The binder, a nanobody, covers a patch of ribonuclease VapC where helices meet loops. The surface offers exposed backbone, some nonpolar side chains and several positively charged arginines.

Target sequence: MSRVFIDTNVPMYAAGKSHHLKEPCQRIILAIAKGELNAVTDTEVFQEILYRYLHLGERKKGFQVFDHFYRLMAGNVLAVEEEDIWKARQLAEQNARLSLRDLFHLAVMFRHNITKIVTADKDFDSVPEIQRIDPLTFS

Starting nanobody: DVQLVESGGGVVQPGGSLRLSCVASGYAVSSVYSGWYRQAPGKEREKVAHISRRGSTLYADSAKGRFTISRDESKNTVYLQMNSLRPEDTAAYYCRATNAERDLNYWGQGTLVTVSS

Here is the predicted structure of the unmutated complex.
């Protein structure tokens, strides 16, 4: 079963308030916990979780989401390496839609030949080498 | 060829102790995250503890203070020392080895722990 990259919005929606993506993202988290999905993520996802929650003043929630996702994903967390920075810089020239953090995720994915990502961010549809898996249609 | 073989399960009374072993072959235990997971009947599998490549440990809240994960690199073995066992610790316990950088993600077949009077 090929590896699938799990984007930051998945654990955030799963732990968030009522939203139409909450339940789909919770099912993805459960599939990972059961070993039914060959899931990976990267260290930048964890930095993003902390940044977003701490910036919003939701410190306790941020730690809860971080801790739960880290317990789930530990051992399946890819490092961002020096060469990923250069690759992300090159990808930025080719893609004006993706955020800087998304470009780092792409660089890591390319280095590891990972072509599938679970994310609600439709901007990944602009990357022809990548198959975006929408949480709503995850099965 | 990668194999993880758990042992040390059994029947024990509440308050008792067991030590689970996971003997690894096909990789060095120092090159992976090693984890213990459990699945009670009718429940979802949950992580109990892990030890990182560098030896850093993490425990589930239900395990803190009672369980200790460790490894012996010379025997290529990972242990879970379980003390002060409770009936709710009854489960199949699984060893897991992961290294995302090398696309390594393997599970053992499990060992049964029953805590009952």
């Amino acid at each position: 079963m090929s590896r699938v990259f799990i984007d930051t919005n998945v654990p955030m929606y799963a732990a968030g308030k009522s939203h139409h993506l909450k339940e789909p993202c919770q099912r993805i988290i459960l599939a990972i916990a059961k070993g039914e999905l060959n899931a990976v993520t990267d260290t930048e996802v964890f930095q993003e979780i902390l940044y977003r929650y701490l910036h919003l003043g939701e410190r306790k929630k941020g730690f809860q989401v971080f801790d739960h996702f880290y317990r789930l994903m530990a051992g399946n967390v890819l490092a961002v390496e020096e060469e990923d920075i250069w690759k992300a810089r090159q990808l930025a020239e080719q893609n004006a839609r993706l955020s800087l953090r998304d470009l780092f995720h792409l660089a890591v994915m390319f280095r590891h030949n990972i072509t599938k990502i679970v994310t609600a961010d439709k901007d990944f549809d602009s990357v022809p080498e990548i198959q975006r898996i929408d949480p709503l249609t995850f099965s | 060829d990668v194999q993880l073989v758990e042992s040390g399960g059994g029947v024990v009374q509440p308050g008792g102790s067991l030590r689970l072993s996971c003997v690894a072959s096909g990789y060095a235990v120092s090159s992976v995250y090693s984890g213990w997971y459990r699945q009670a009947p009718g429940k979802e599998r949950e992580k109990v503890a892990h030890i990182s490549r560098r030896g850093s440990t993490l425990y589930a809240d239900s395990a803190k203070g009672r369980f200790t994960i460790s490894r012996d690199e010379s025997k290529n073995t990972v242990y879970l020392q379980m003390n002060s066992l409770r009936p709710e610790d009854t489960a199949a316990y699984y060893c897991r080895a992961t290294n995302a950088e090398r696309d390594l993600n393997y599970w053992g077949q499990g060992t049964l722990v029953t805590v009952s009077s």

Numbering runs sequentially along each chain and follows no antibody scheme. Initially, the binder's CDR3 loop meets target Arg3, Arg111, His112 and the loop from Gly75 to Ala79. CDR1 rests on target Ala74 and Gly75, while CDR2 and framework residues gather around target Arg71.

All structures and binding effects here are computed rather than measured. Each mutant is made from, and compared with, the best design so far, called the parent.

## Mutant 1: positions 33 and 100

Binding is evaluated for p.Tyr33Asp with p.Ala100Asp, which together are predicted to hurt it severely. In the parent, Tyr33 lies against target Ala74 and Gly75. Binder Ala100 nestles against target Asn76 and Leu78, its backbone hydrogen-bonding to Arg3 and Gly75. The mutant has no reliable pose. Burying carboxylates may be costly, but the pair cannot separate their effects.

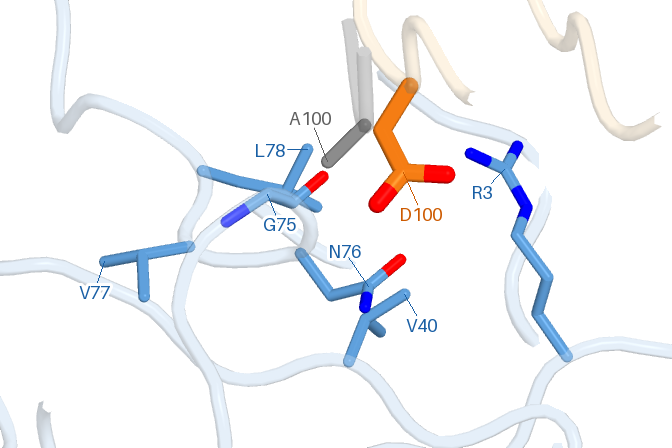
The p.Ala100Asp edit (old side chain gray, new orange) among target residues (blue) including Arg3, Asn76 and Leu78. In every panel, a dashed line is a polar contact in that particular model; the text counts only contacts that most of the models share.

## Mutant 2: position 32

If p.Val32Tyr is tested, it is expected to come out behind the parent. Val32, in CDR1, has no persistent target contact, yet with tyrosine the binder's placement becomes uncertain. The contacts do not explain why.

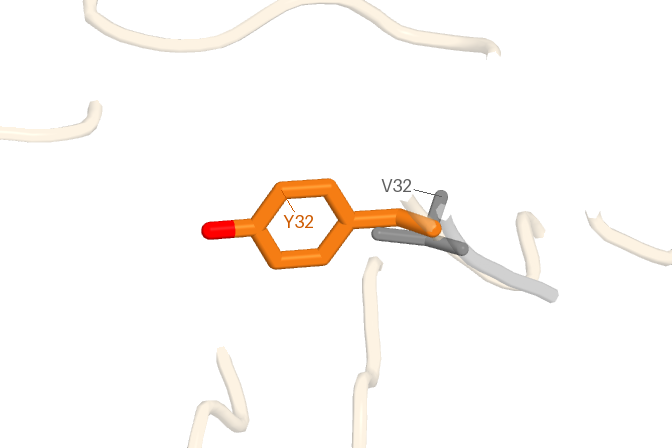
The p.Val32Tyr edit, with no target residue near enough to draw.

## Mutant 3: position 100

Predicted binding after p.Ala100Leu is far worse than the parent's, and no convincing complex emerges. Alanine's small methyl group probably lets the CDR3 backbone approach the target closely, whereas leucine, though also nonpolar, needs more room.

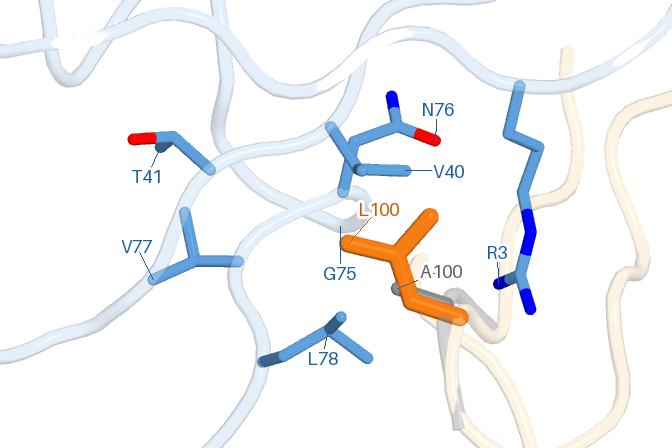
The p.Ala100Leu edit laid onto the parent's pose, near target Arg3, Asn76 and Leu78.

## Mutant 4: position 101

Evaluation of p.Glu101Val predicts a large loss of binding. Glu101, in CDR3, forms a salt bridge with target Arg111, hydrogen-bonds to His112 and the Ala79 backbone, and leans on Leu78. Valine cannot supply these polar interactions, and the pose becomes unreliable. They apparently outweigh any repulsion from nearby target Glu81.

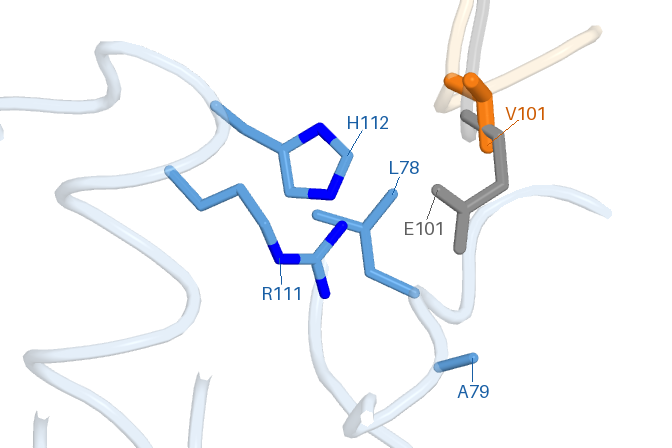
The p.Glu101Val edit beside target Leu78, Ala79, Arg111 and His112.

## Mutant 5: position 96

If tested, p.Arg96Phe is expected to come out ahead of the parent. Arg96, at the base of CDR3, only grazes target Asn76, and phenylalanine makes no lasting contact. Binder Thr98 also loses its packing against target Gly75. No new contact explains the gain, though removing positive charge near an arginine-rich surface may help. The edit is carried forward.

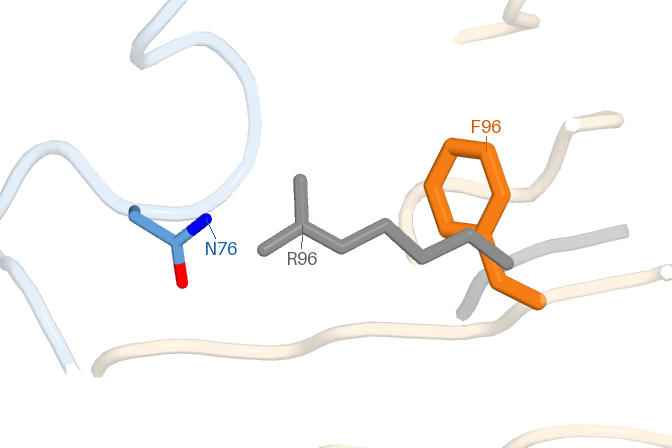
The p.Arg96Phe edit near target Asn76.

## Mutant 6: positions 58 and 103

With p.Leu58Ile and p.Asp103Gln, modelled binding is much worse than the parent's. Leu58, in CDR2, rests on target Tyr70 and Arg71, while Asp103, in CDR3, forms a salt bridge with target Arg3. The mutant cannot be placed reliably. Altered branching, lost charge or both could be responsible.

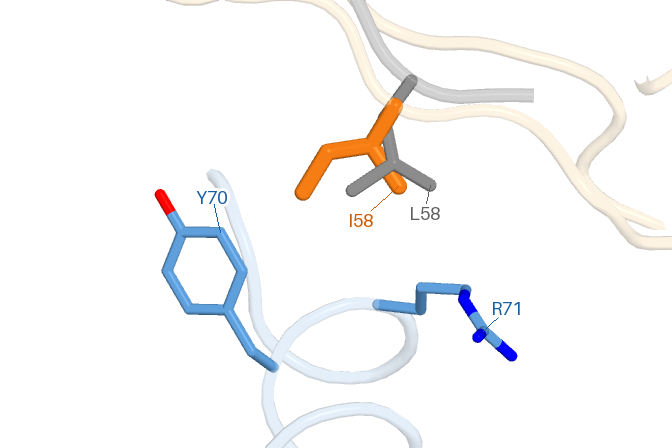
The p.Leu58Ile edit beside target Tyr70 and Arg71.

## Mutant 7: positions 59 and 103

Binding is evaluated for p.Tyr59His with p.Asp103Pro, a pair predicted to harm it greatly. Tyr59, in CDR2, merely brushes target Arg71. Proline removes the charge that pairs with target Arg3 and may distort CDR3. No dependable pose remains, and neither edit can be blamed alone.

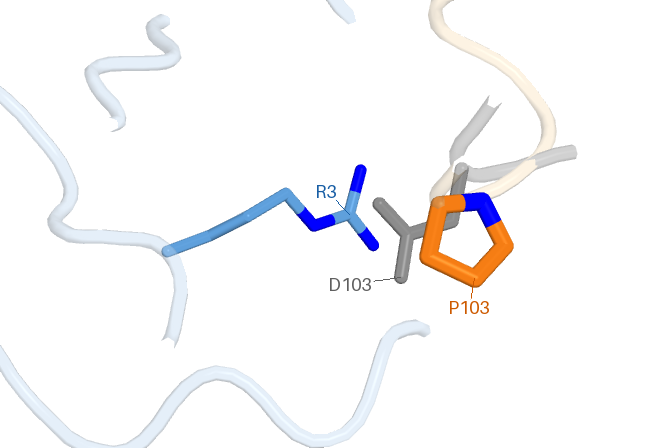
The p.Asp103Pro edit laid onto the parent's pose, near target Arg3.

## Mutant 8: position 103

In a test, p.Asp103His would be expected to fall far behind the parent. This edit isolates the binder's salt bridge partner for target Arg3. Histidine is larger than aspartate and mostly neutral, and the failure to find a settled pose suggests that the charge pair anchors the loop.

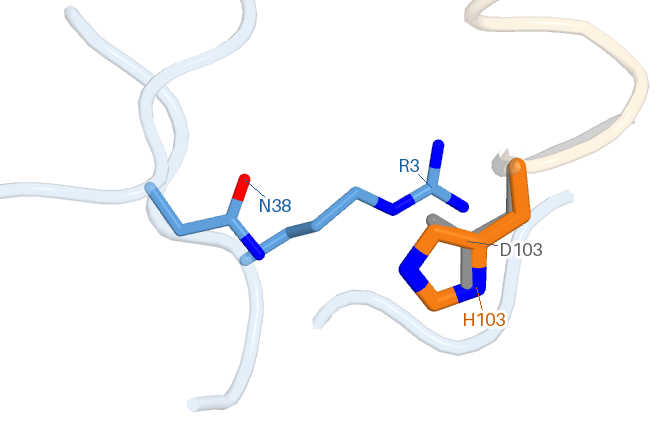
The p.Asp103His edit near target Arg3 and Asn38.

## Mutant 9: position 33

Predicted binding after p.Tyr33His is better than the parent's. Tyrosine covers target Ala74 and Gly75; histidine keeps the Gly75 contact, while binder His50 now meets Ala74. The smaller ring plausibly lets its neighbour settle against the target. The new parent carries both p.Tyr33His and p.Arg96Phe.

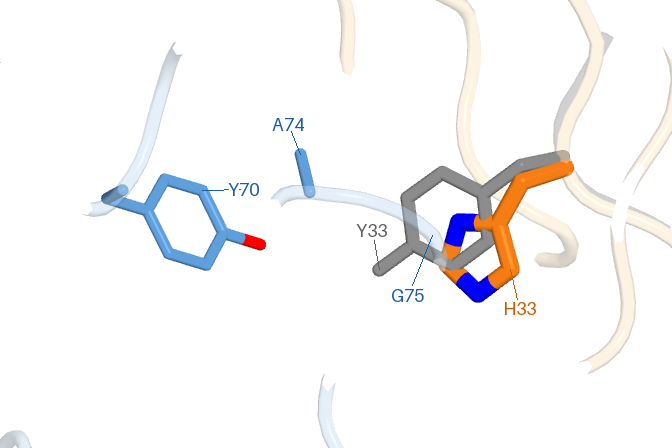
The p.Tyr33His edit beside target Tyr70, Ala74 and Gly75.

## Mutant 10: positions 58 and 101

Evaluated together, p.Leu58Gln and p.Glu101Leu sharply reduce predicted binding. The first puts a polar amide where leucine meets target Tyr70, and the second removes the carboxylate facing target Arg111 and His112. The pose is uncertain. This echoes mutant 4, although glutamine's share is unknown.

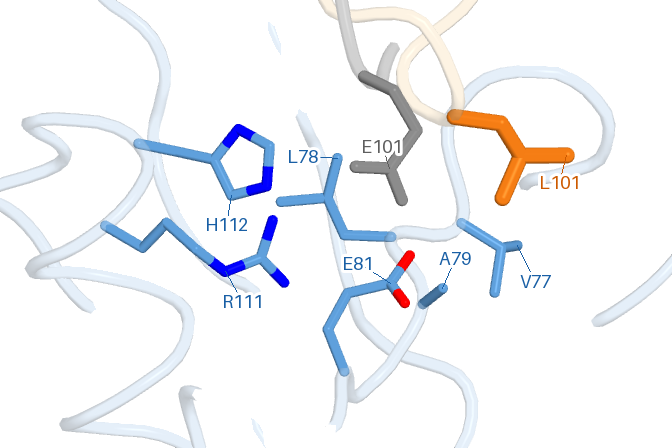
The p.Glu101Leu edit near target Leu78, Ala79, Glu81, Arg111 and His112.

## Mutant 11: position 98

If p.Thr98Asn is tested, it is expected to trail the parent. Thr98, in CDR3, hydrogen-bonds to the backbone of target Gly75, whereas asparagine only rests against that residue. In the framework, binder Arg45 also loses a hydrogen bond to the target Ala33 backbone and its contact with Lys34, suggesting a wider shift in fit.

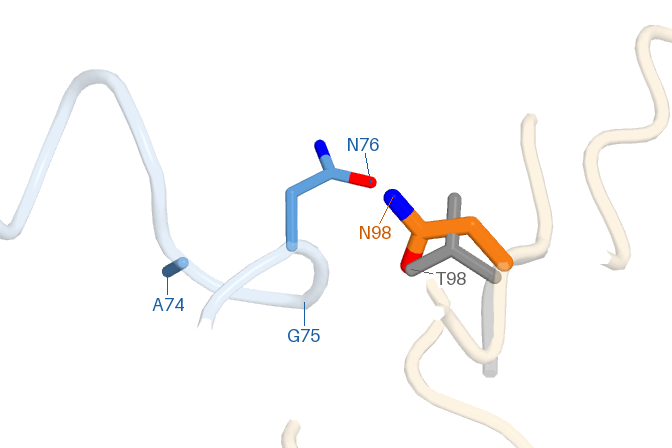
The p.Thr98Asn edit beside target Ala74, Gly75 and Asn76.

## Mutant 12: position 58

Computed binding after p.Leu58Phe is far poorer than the parent's. Leucine sits against target Tyr70, but phenylalanine finds no stable partner. Binder Arg45, Lys47 and Thr98 lose hydrogen bonds to the target backbone, although binder Ala100 regains its bond to Gly75. The rigid ring probably changes how the nanobody sits.

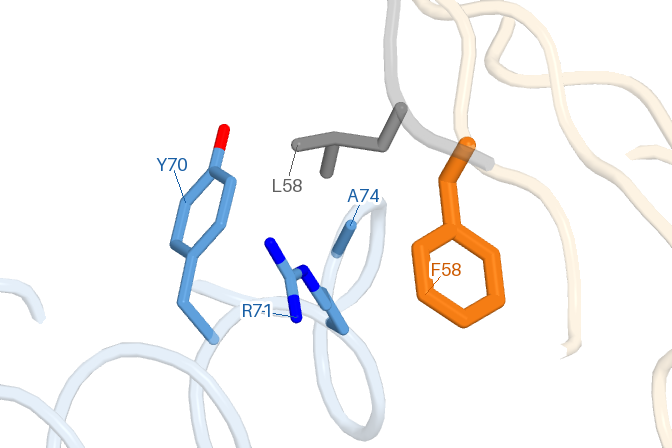
The p.Leu58Phe edit near target Tyr70, Arg71 and Ala74.

## Mutant 13: position 59

Binding is evaluated for p.Tyr59Met, which is predicted to weaken it. Both side chains only skim target Arg71. Binder Asp61 gains a salt bridge with that arginine, while binder Arg45 loses contact with target Lys34. This exchange does not clearly explain the decline, but it shows that an added salt bridge need not improve a design.

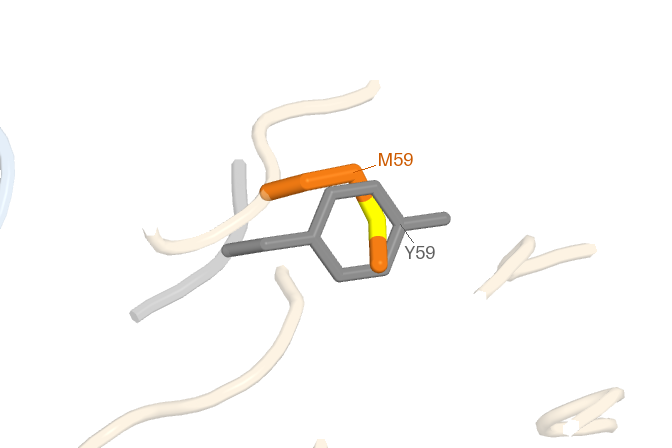
The p.Tyr59Met edit, with no target residue near enough to draw.

## Mutant 14: position 100

Tested alone, p.Ala100Asp would be expected to finish far behind the parent. Alanine fits against target Asn76 and Leu78 with its backbone bonded to Arg3, but aspartate yields no trustworthy pose. Since leucine also fares badly here, limited space is a simpler explanation than charge alone.

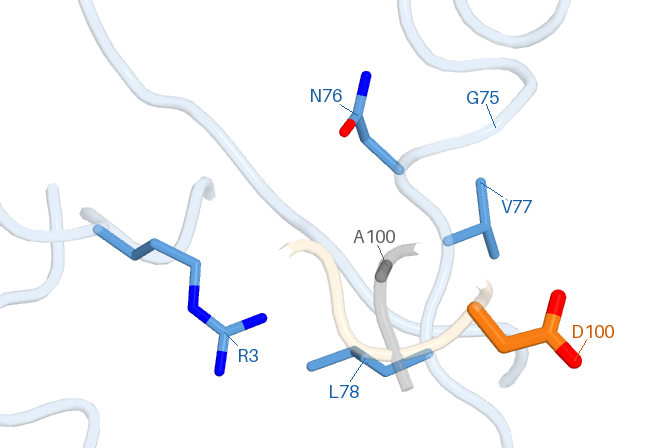
The p.Ala100Asp edit laid onto the parent's pose, near target Arg3, Asn76 and Leu78.

## Mutant 15: position 28

Predicted binding after p.Ala28Thr is on par with the parent's. Neither side chain at this CDR1 position consistently reaches the target, which presumably leaves room for the change. The parent keeps alanine.

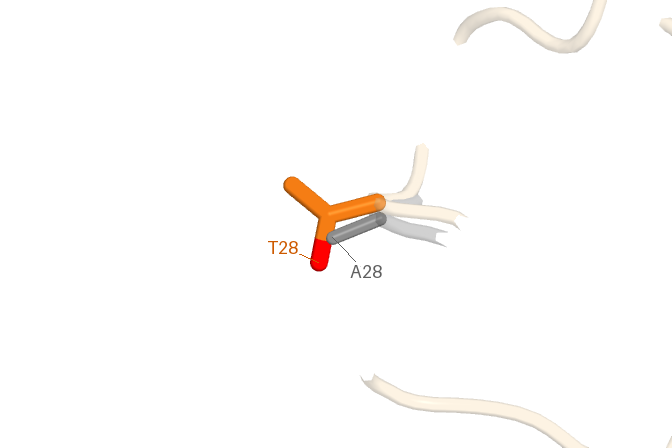
The p.Ala28Thr edit, with no target residue near enough to draw.

## Mutant 16: positions 32 and 98

Binding is evaluated for p.Val32Tyr with p.Thr98Ile, which together are predicted to help it. Binder position 32 still has no regular target contact. Ile98 trades threonine's hydrogen bond for packing against target Gly75, and binder Ala100 loses contact with target Leu78.

Asparagine also gives up that hydrogen bond, so its loss alone is unlikely to explain mutant 11; a branched, nonpolar side chain may simply fit better. Neither edit can take sole credit, however, since tyrosine's unfavourable solo result comes from an earlier parent. Both are carried forward.

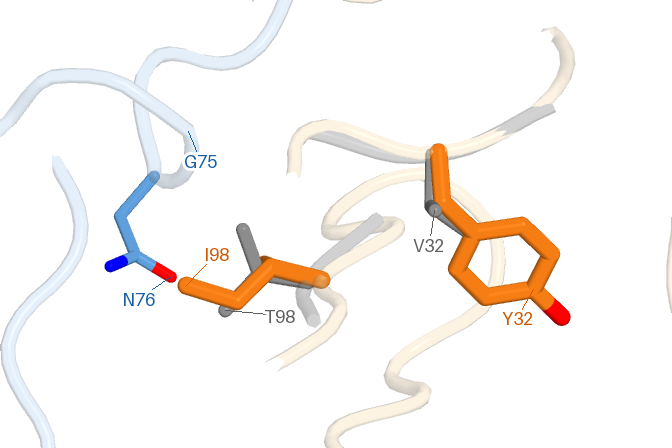
The p.Thr98Ile and p.Val32Tyr edits, with target Gly75 and Asn76.

## Mutant 17: position 103

If p.Asp103Thr is tested, it is expected to land far behind the parent. Threonine is close to aspartate in size but cannot form the salt bridge with target Arg3, and the binder's placement becomes doubtful. Alongside the histidine result, this points to charge as the likely requirement.

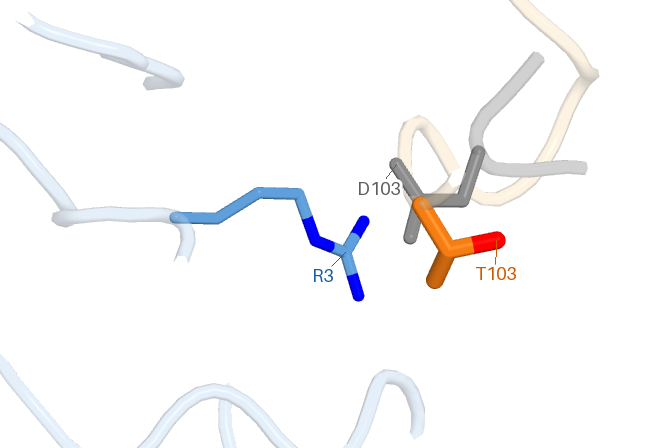
The p.Asp103Thr edit beside target Arg3.

## What the target asks of a binder

The best design overall is mutant 16, carrying p.Val32Tyr, p.Tyr33His, p.Arg96Phe and p.Thr98Ile. Its predicted binding is far better than the starting nanobody's, although confidence in the modelled interface is only moderate.

Final nanobody: DVQLVESGGGVVQPGGSLRLSCVASGYAVSSYHSGWYRQAPGKEREKVAHISRRGSTLYADSAKGRFTISRDESKNTVYLQMNSLRPEDTAAYYCFAINAERDLNYWGQGTLVTVSS

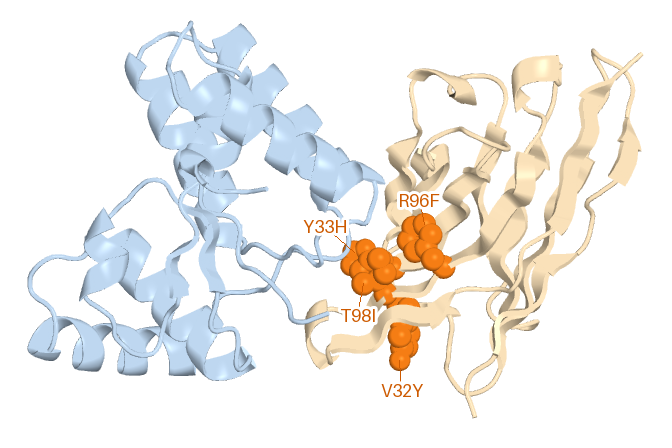
The final complex, with the target pale blue, the binder pale orange and side chains that differ from the start as orange spheres.

The predictions favor a CDR3 that answers the target's arginines with carboxylates: binder Glu101 for target Arg111 and His112, and binder Asp103 for target Arg3. They also favor a small side chain at binder position 100, where backbone meets the target, and leucine at 58 against target Tyr70.

Around target Gly75 there is room for adjustment. In the binder, histidine is preferred to tyrosine at 33, and isoleucine at 98 does well when paired with Tyr32. Phenylalanine is preferred to arginine at 96, even without a direct contact.

The predictions argue against neutralizing either acidic anchor, enlarging binder Ala100, or introducing phenylalanine at 58, methionine at 59 or asparagine at 98.